A tryptophan on one of the helices of the target, a DUF7674 domain-containing protein from Rufibacter, is the most distinctive residue of the site considered here. Nearby lie a pair of acidic side chains and a patch of aromatic and aliphatic ones. The binder is a 114-residue nanobody, numbered sequentially rather than by an antibody scheme. All structures and outcomes below are predictions from a structural model, plausible but unverified by experiment.

Target sequence: MINWEYYKKPNSIDKDKAIELITSSIPDLKKRWDIYKSKEYADYSTERNDYIDIGEVARYIVEKAKAKKTNGFTSFFDSVETVLANGDVDTINLLVVGLLEDIQNISSGEKDIDYHKDFDIWLRPKTKEAWEQIIQFWEGEH

Starting nanobody: DVQLQESGGGLVQAGGSLRLSCAASGSLSSFLYTGWWRQAPGKEREFVARIRIGGYIKLADSVKGRFTISIDSAENTLALQMNRLKPEDTAVYYCFAMDNDIYWGQGTQVTVSS

Folding the sequences together gives this model.
Amino acid sequence: MINWEYYKKPNSIDKDKAIELITSSIPDLKKRWDIYKSKEYADYSTERNDYIDIGEVARYIVEKAKAKKTNGFTSFFDSVETVLANGDVDTINLLVVGLLEDIQNISSGEKDIDYHKDFDIWLRPKTKEAWEQIIQFWEGEH
Amino acid sequence: DVQLQESGGGLVQAGGSLRLSCAASGSLSSFLYTGWWRQAPGKEREFVARIRIGGYIKLADSVKGRFTISIDSAENTLALQMNRLKPEDTAVYYCFAMDNDIYWGQGTQVTVSS
């Protein structure tokens, strides 16, 4: 059954707009994203996969968190919150299951980052709820 | 819909090893997650191990260093190598694959005797 409440509404944010908002939130991230896209899709035959591609954004965020170069994080996570508040179903899923989970997965391999607490000051309400739901789903109560 | 079938369960003494396999009707490498959950008698189902699209692997703390998860893309099978088994590993082990939906196998019993 098609869920008509998720049918495109006049102000819904789709995946392309969401990626634009997220990557443009930090000028250095936008540059990295553009380089990634130009290299990854230099071969015309490469099929687009947003769940793989959004991983480059997650890697950027974790690298900056590890280096303690977080001056762009407020802008970035405010953009994430905007998308979670206004996105269509597919876009919200990309941000939650794609972006947020990737940040957590990559962080779990870093000895100096604890994703259970080290991002908390930047997580706006919807983002924080999603962030904690991912943790609870895989890890149970923490 | 994707069909998943586990094999390789059984009875083993503590300290022993088992290898679980999961055969799938669809390509395992195309899912956001593939992996294993388990359910011990009287307990809730709990996460064991997963592989994410892009290759990132996570294991539950209780099995780190003892269990290994892998996909054989040529055979389209998911494997869980379980070493140094303990009685508390006794459970029904479920293969799963996840995209927008979660697909579960029927489960395979693993029993670890002391």

At the start, the binder's Y33, W37, F47, R50, F96 and M98 surround target W138, while its R52 reaches the acidic pair, target E101 and D102. Each trial mutates the best design so far, called the parent, and mutations are carried forward only where stated.

Trial 1 combines R50L and R52L in CDR2. R50 hydrogen-bonds to target N105 and rests on W138, while R52 forms salt bridges with the acidic pair and hydrogen bonds to the backbone of target V97 and G98. Benchmarked against the parent, the variant ranks far lower for predicted binding. No reliable pose emerges. Leucine offers neither charge nor side-chain hydrogen bonds, which probably leaves the acidic patch without a partner.

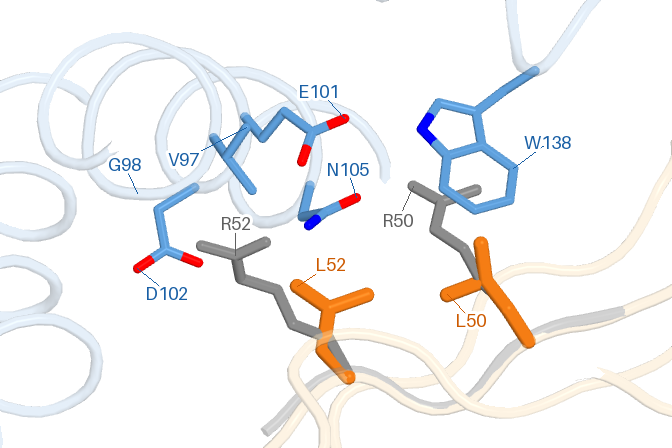
R50L and R52L laid onto the parent's pose, with old side chains in gray, new ones in orange, and target residues including E101, D102 and W138 in blue. The close-ups each come from a single predicted structure, whose polar contacts are dashed; the text follows the consensus of the predictions, so the two can differ.

Trial 2 makes I53V, shortening a CDR2 side chain that lies against target I52. For this variant, we would expect weaker binding than the parent's. Valine still touches the same residue, so the contacts do not explain the loss.

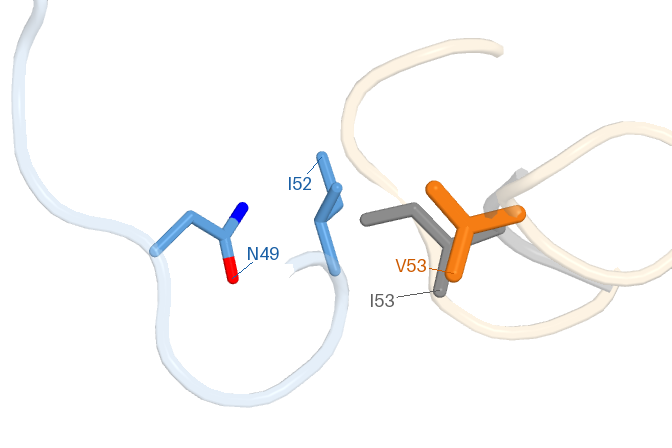
I53V beside target N49 and I52.

Trial 3 brings together L32F, R50S and F96V. L32, in CDR1, touches target Y51 and V97; R50 bonds to target N105; and both R50 and the CDR3 residue F96 lean on target W138. The predicted verdict is a severely impaired binder. The complex cannot be modelled with confidence. Thinner cover around the tryptophan and crowding at binder position 32 are both plausible causes.

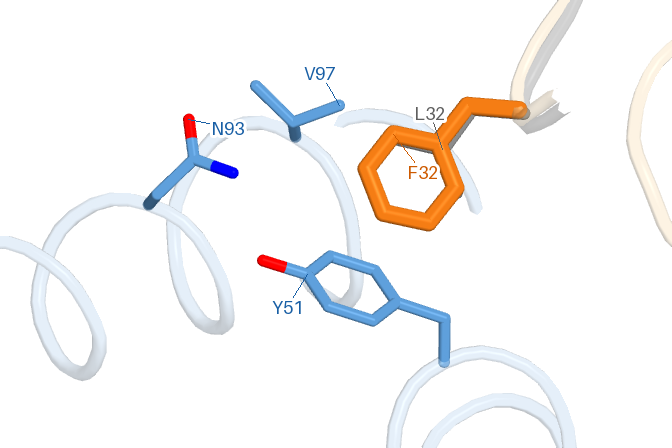
L32F laid onto the parent's pose, near target Y51, N93 and V97.

Trial 4 makes L32W alone, replacing the leucine that meets target Y51 and V97. Compared with the parent, the variant ranks far lower for computed binding. It has no dependable pose, and a likely reason is that the indole is too bulky for a space that accommodates leucine.

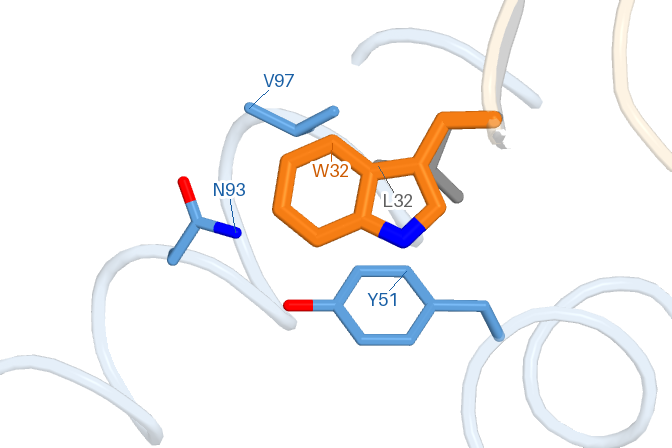
L32W superimposed on the parent's pose, with target Y51, N93 and V97.

Trial 5 introduces Y33K in CDR1, where the tyrosine hydrogen-bonds to target E101 and N105 and lies against E101 and W138. We would expect this variant to bind more weakly than the parent. Lysine still touches target E101 and W138, and both it and binder R50 gain salt bridges to that glutamate. The extra charge pairing apparently fails to make up for a flat ring beside the tryptophan.

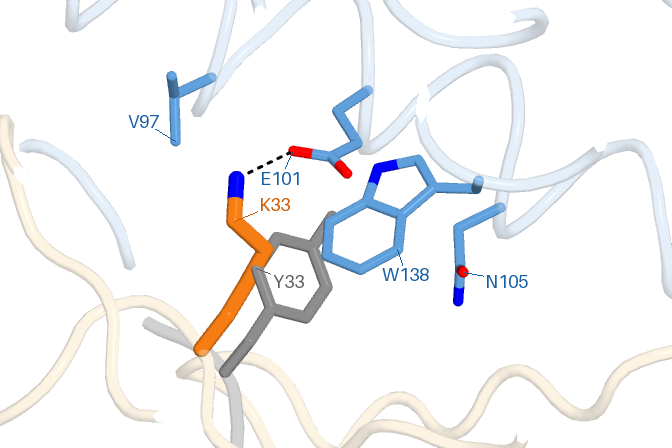
Y33K among target V97, E101, N105 and W138.

Trial 6 combines Y33L, R52H and I102M. Y33 contacts target E101, N105 and W138, R52 holds the acidic pair and nearby backbone, and binder I102, in CDR3, touches target F137. The model's verdict is a much poorer binder. Its placement is uncertain. Histidine, short and mostly neutral, may be unable to do the arginine's work, though any of the three mutations could contribute.

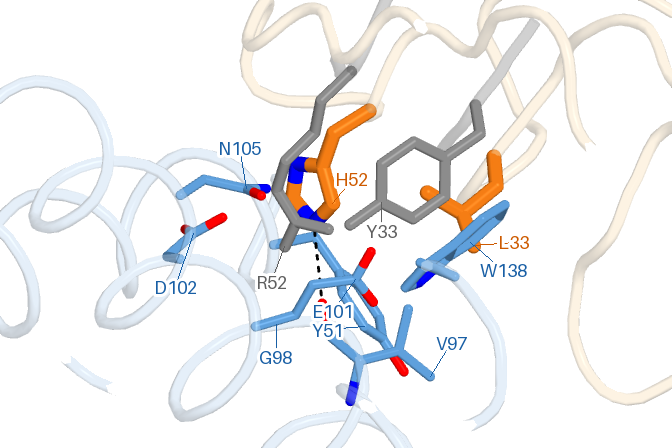
R52H and Y33L, with target residues including V97, E101, D102 and W138.

Trial 7 makes R52K alone, at the arginine that joins target E101 and D102 and the backbone of V97 and G98. Set against the parent, the variant ranks higher for predicted binding, and R52K is carried forward. Lysine preserves these polar contacts and also settles against target V97 and E101. Binder R50 gains a salt bridge to target E101, although binder M98 leaves target F137 and W138. The compact ammonium group may fit this spot better than a broad guanidinium.

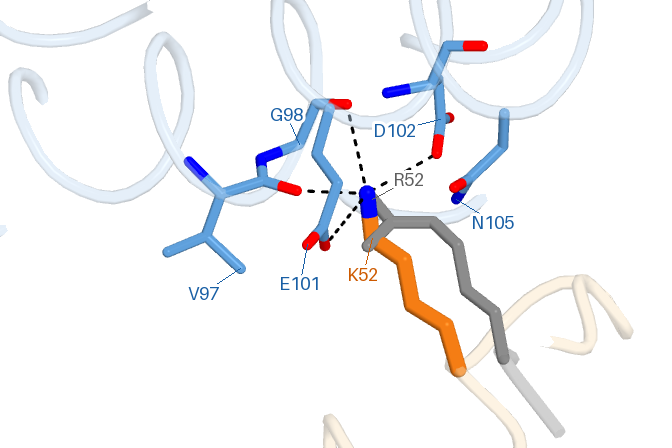
R52K with target V97, G98, E101, D102 and N105.

Trial 8 joins Y33F, Y56K and F96I. In the new parent, Y33 touches target V97, E101 and W138, hydrogen-bonding to the glutamate. Y56, in CDR2, bonds to target R59 and covers D102, N105 and I106, while F96 meets target W138. Binding is expected to be weaker than the parent's. F33 rests on target F137 and W138, I96 makes no lasting contact, and K56 pairs with target D102 but approaches the positive R59. Charge repulsion and lost packing on the tryptophan could each be responsible.

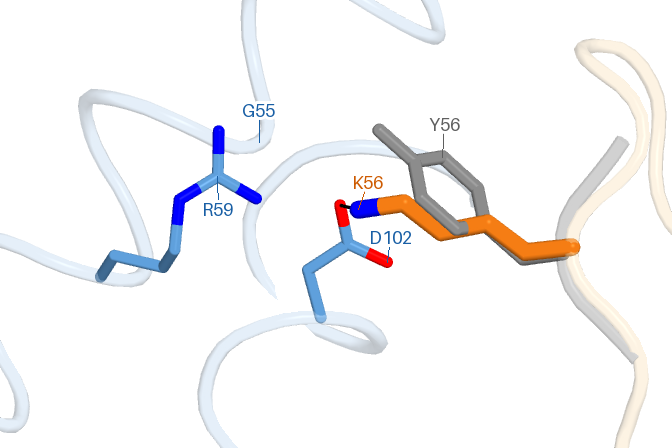
Y56K near target G55, R59 and D102, with the parent laid onto the new pose.

Trial 9 pairs R50N with K58H in CDR2. R50 engages target E101, N105 and W138, while K58 bonds to target Y115, touches W138 and forms a salt bridge with E139. The computed verdict is a greatly impaired binder. No trustworthy pose results, perhaps because two long cations that flank the tryptophan and reach acidic partners are removed together.

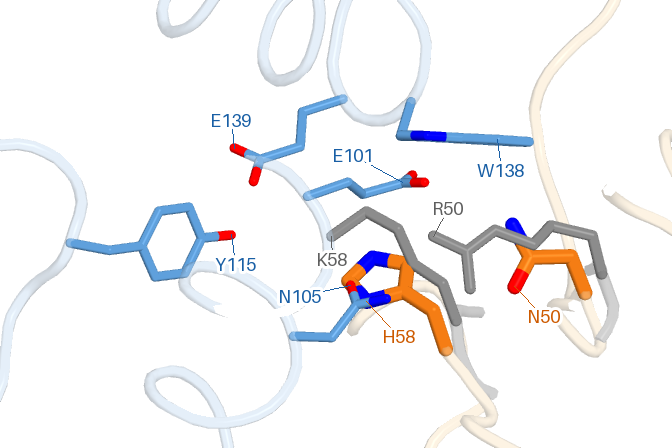
R50N and K58H with target E101, N105, Y115, W138 and E139.

Trial 10 makes S29T and Y56S. S29, in CDR1, has no stable contact, whereas Y56 meets target R59, D102, N105 and I106. Benchmarked against the parent, the variant ranks about equally for predicted binding, and the parent is retained. Neither new residue engages the target steadily, and the pose shifts, bringing framework E44 to target E141 and H142. The tyrosine seems dispensable, though the new contacts may mask its loss.

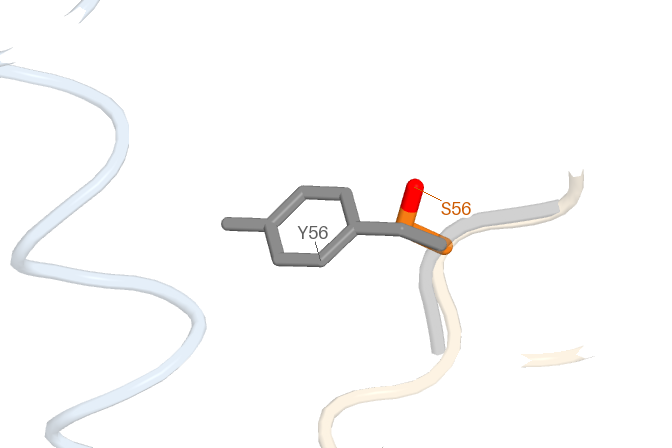
Y56S, with the parent laid onto the new pose and no target residue near enough to draw.

Trial 11 tests K58F, replacing the lysine that contacts target Y115, W138 and E139. We would expect far weaker binding than the parent's. The phenylalanine gives up all three partners and lies against target N105 and S108, while binder R50 loses its salt bridge. A rigid, uncharged ring presumably cannot both skirt the tryptophan and satisfy the polar groups beyond it.

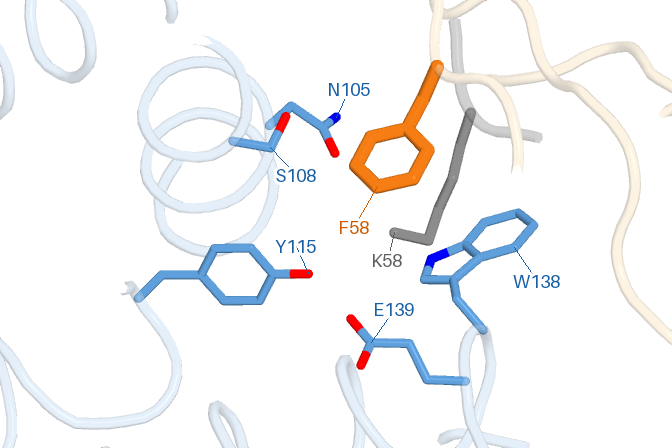
K58F with target N105, S108, Y115, W138 and E139.

Trial 12 combines I53V with N100R. I53 touches target I52, and N100, in CDR3, has no persistent contact in this parent. The predicted verdict is an improved binder, and both mutations are kept. R100 forms a salt bridge with target D90, V53 touches target Y51 as well as I52, and binder M98 returns to target F137 and W138. Because I53V alone is unfavorable in trial 2, the new charge pair is the likelier cause, although that comparison involves a different parent.

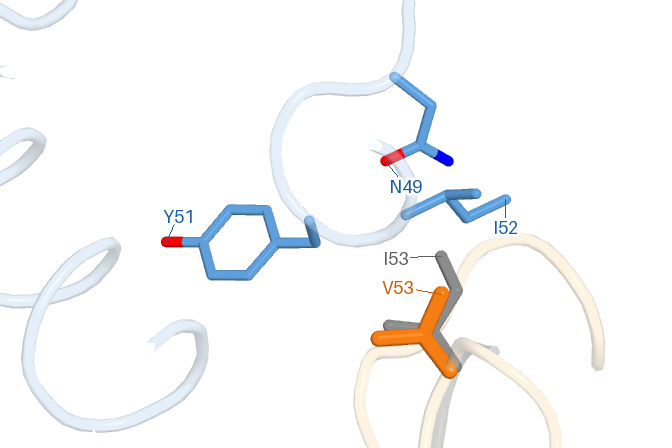
I53V beside target N49, Y51 and I52.

Trial 13 introduces Y56N and M98E. Y56 contacts target R59, D102, N105 and I106, and binder M98 lies on target F137 and W138. Relative to the parent, the variant ranks far lower for modelled binding. N56 hydrogen-bonds to target D102 and touches N105, but E98 finds no steady partner. Since losing the tyrosine is tolerated in trial 10, suspicion falls on the carboxylate, a poor match for aromatic rings in an already acidic site.

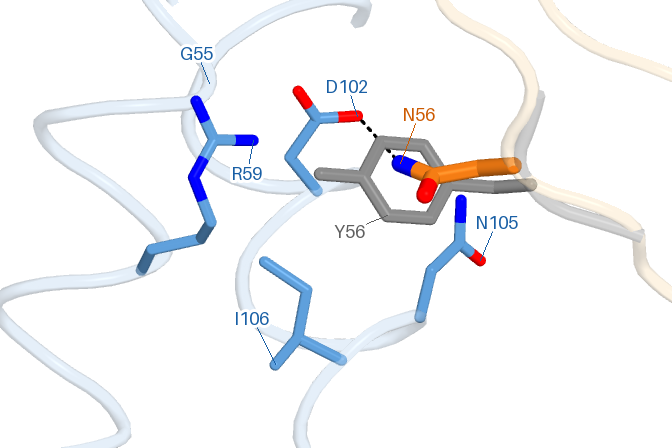
Y56N with target G55, R59, D102, N105 and I106.

Trial 14 makes L32I, Y33F and Y56S. L32 now touches only target Y51; Y33 lies against target V97, E101 and W138 and bonds to the glutamate; and Y56 spans target R59, D102, N105 and I106. We would expect stronger binding than the parent's, and all three mutations pass forward. I32 reaches target V97 as well as Y51, F33 keeps the ring's packing without the hydrogen bond, and S56 only grazes target N105. Binder R100 and I102 gain contacts with target N93 and F137, respectively, while binder R50 and K52 shed some of theirs. A better nonpolar fit may explain the gain, but no single mutation can be credited.

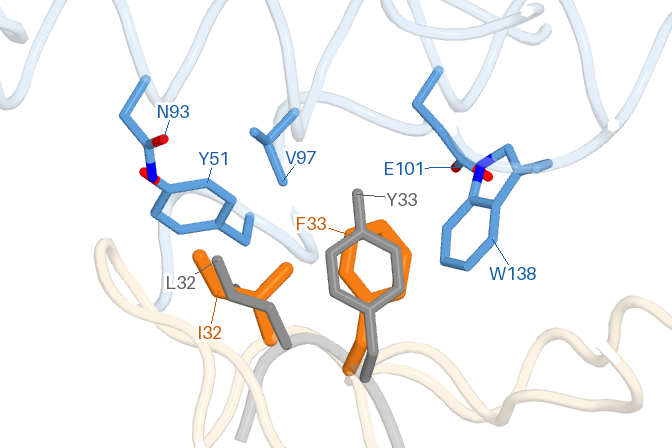
L32I and Y33F with target Y51, N93, V97, E101 and W138.

Trial 15 changes CDR2 through R50Y, K52P and V53H. R50 contacts target E101 and W138, K52 holds the acidic pair and adjacent backbone, and V53 rests on target Y51 and I52. The model's verdict is a severely weakened binder. It cannot be placed reliably. Both cations facing the acidic pair are gone, and proline may also distort the loop.

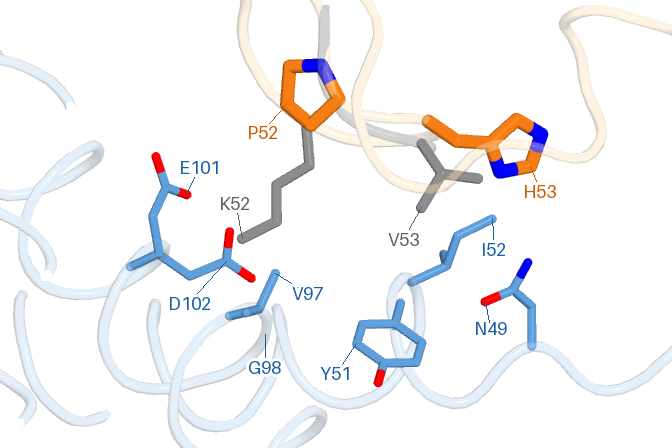
K52P and V53H laid onto the parent's pose, near target residues including Y51, I52, E101 and D102.

Trial 16 pairs K58N with R100K. In this parent K58 touches only target W138, while R100 forms a salt bridge with target D90 and lies along V89 and N93. Against the parent, the variant ranks lower for predicted binding. N58 trades the tryptophan for a hydrogen bond to target N105, and K100 keeps target D90 and N93 but loses V89. Binder E44 also nears the like-charged target E141. Reduced packing at either mutated position could account for the decline.

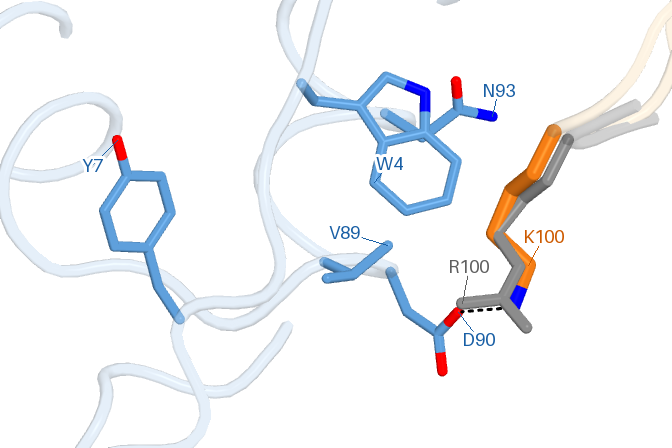
R100K with target W4, Y7, V89, D90 and N93.

Trial 17 combines F96L with R100K. F96 rests on target W138, and R100 meets target V89, D90 and N93. This variant is expected to bind far more weakly than the parent. L96 has no sustained contact, and K100 retains only the salt bridge. The drop exceeds that of trial 16, which shares R100K, suggesting that the ring at binder position 96 matters.

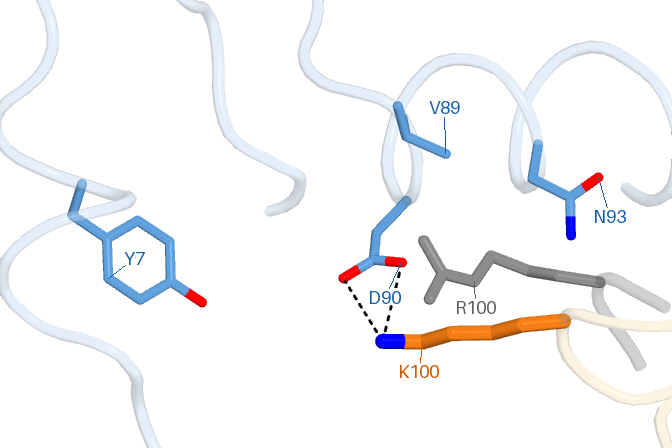
R100K with target Y7, V89, D90 and N93.

Trial 18 makes I32Y and F33M. I32 touches target Y51 and V97, and F33 touches target V97, E101 and W138. The computed verdict is a much worse binder. Y32 lies against target Y51 and N93, M33 keeps only target W138, and binder K52 loses its bond to the backbone of target G98. Neither new residue covers target V97, so the changed shape of CDR1 probably loosens the centre of the interface.

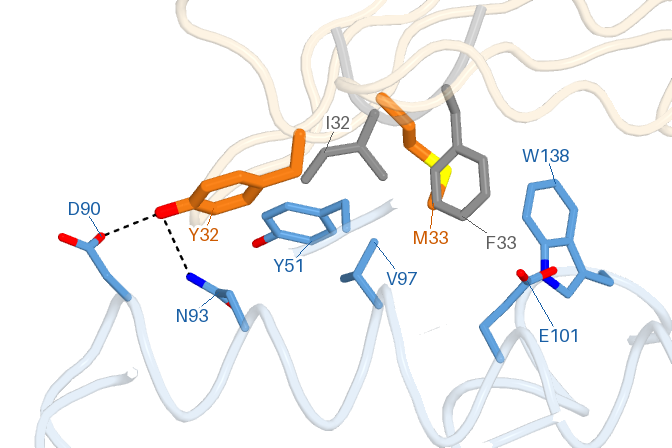
I32Y and F33M with target residues including Y51, N93, V97 and W138.

The best design overall is that of trial 14, which carries L32I, Y33F, R52K, I53V, Y56S and N100R. Its interface is confidently modelled, and its predicted binding is far better than that of the starting nanobody.

Final nanobody: DVQLQESGGGLVQAGGSLRLSCAASGSLSSFIFTGWWRQAPGKEREFVARIKVGGSIKLADSVKGRFTISIDSAENTLALQMNRLKPEDTAVYYCFAMDRDIYWGQGTQVTVSS

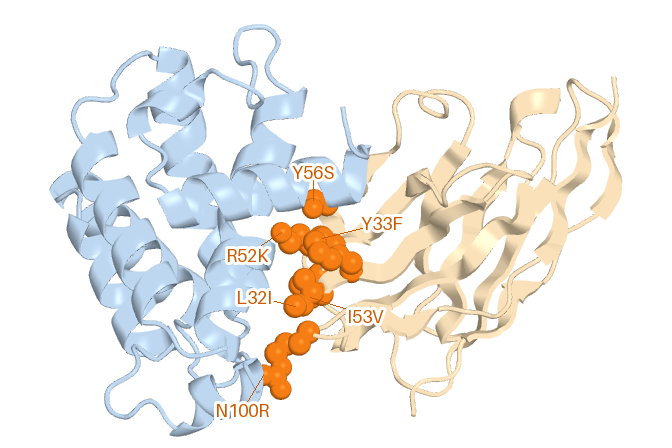
The whole final complex, with the target in pale blue, the binder in pale orange and the side chains that differ from the start as orange spheres.

Taken together, the predictions favor a binder that encloses target W138 with aromatic rings and long basic side chains: F33, F96, R50 and K58, alongside the untested framework residues W37 and F47. They also favor positive charge opposite the target's acids. Lysine is preferred to arginine at binder position 52, where it meets target E101, D102 and the neighbouring backbone, and arginine at binder position 100 appears to suit target D90. The patch formed by target Y51, I52 and V97 is matched by modest branched side chains at binder positions 32 and 53, whereas position 56 can be small.

The predictions disfavor aromatic bulk at binder position 32, loss of the ring at 33 or 96, uncharged replacements at 50, 52 or 58, and an acid at 98. Several of these preferences rest on mutations made together, and are less certain than those drawn from single changes.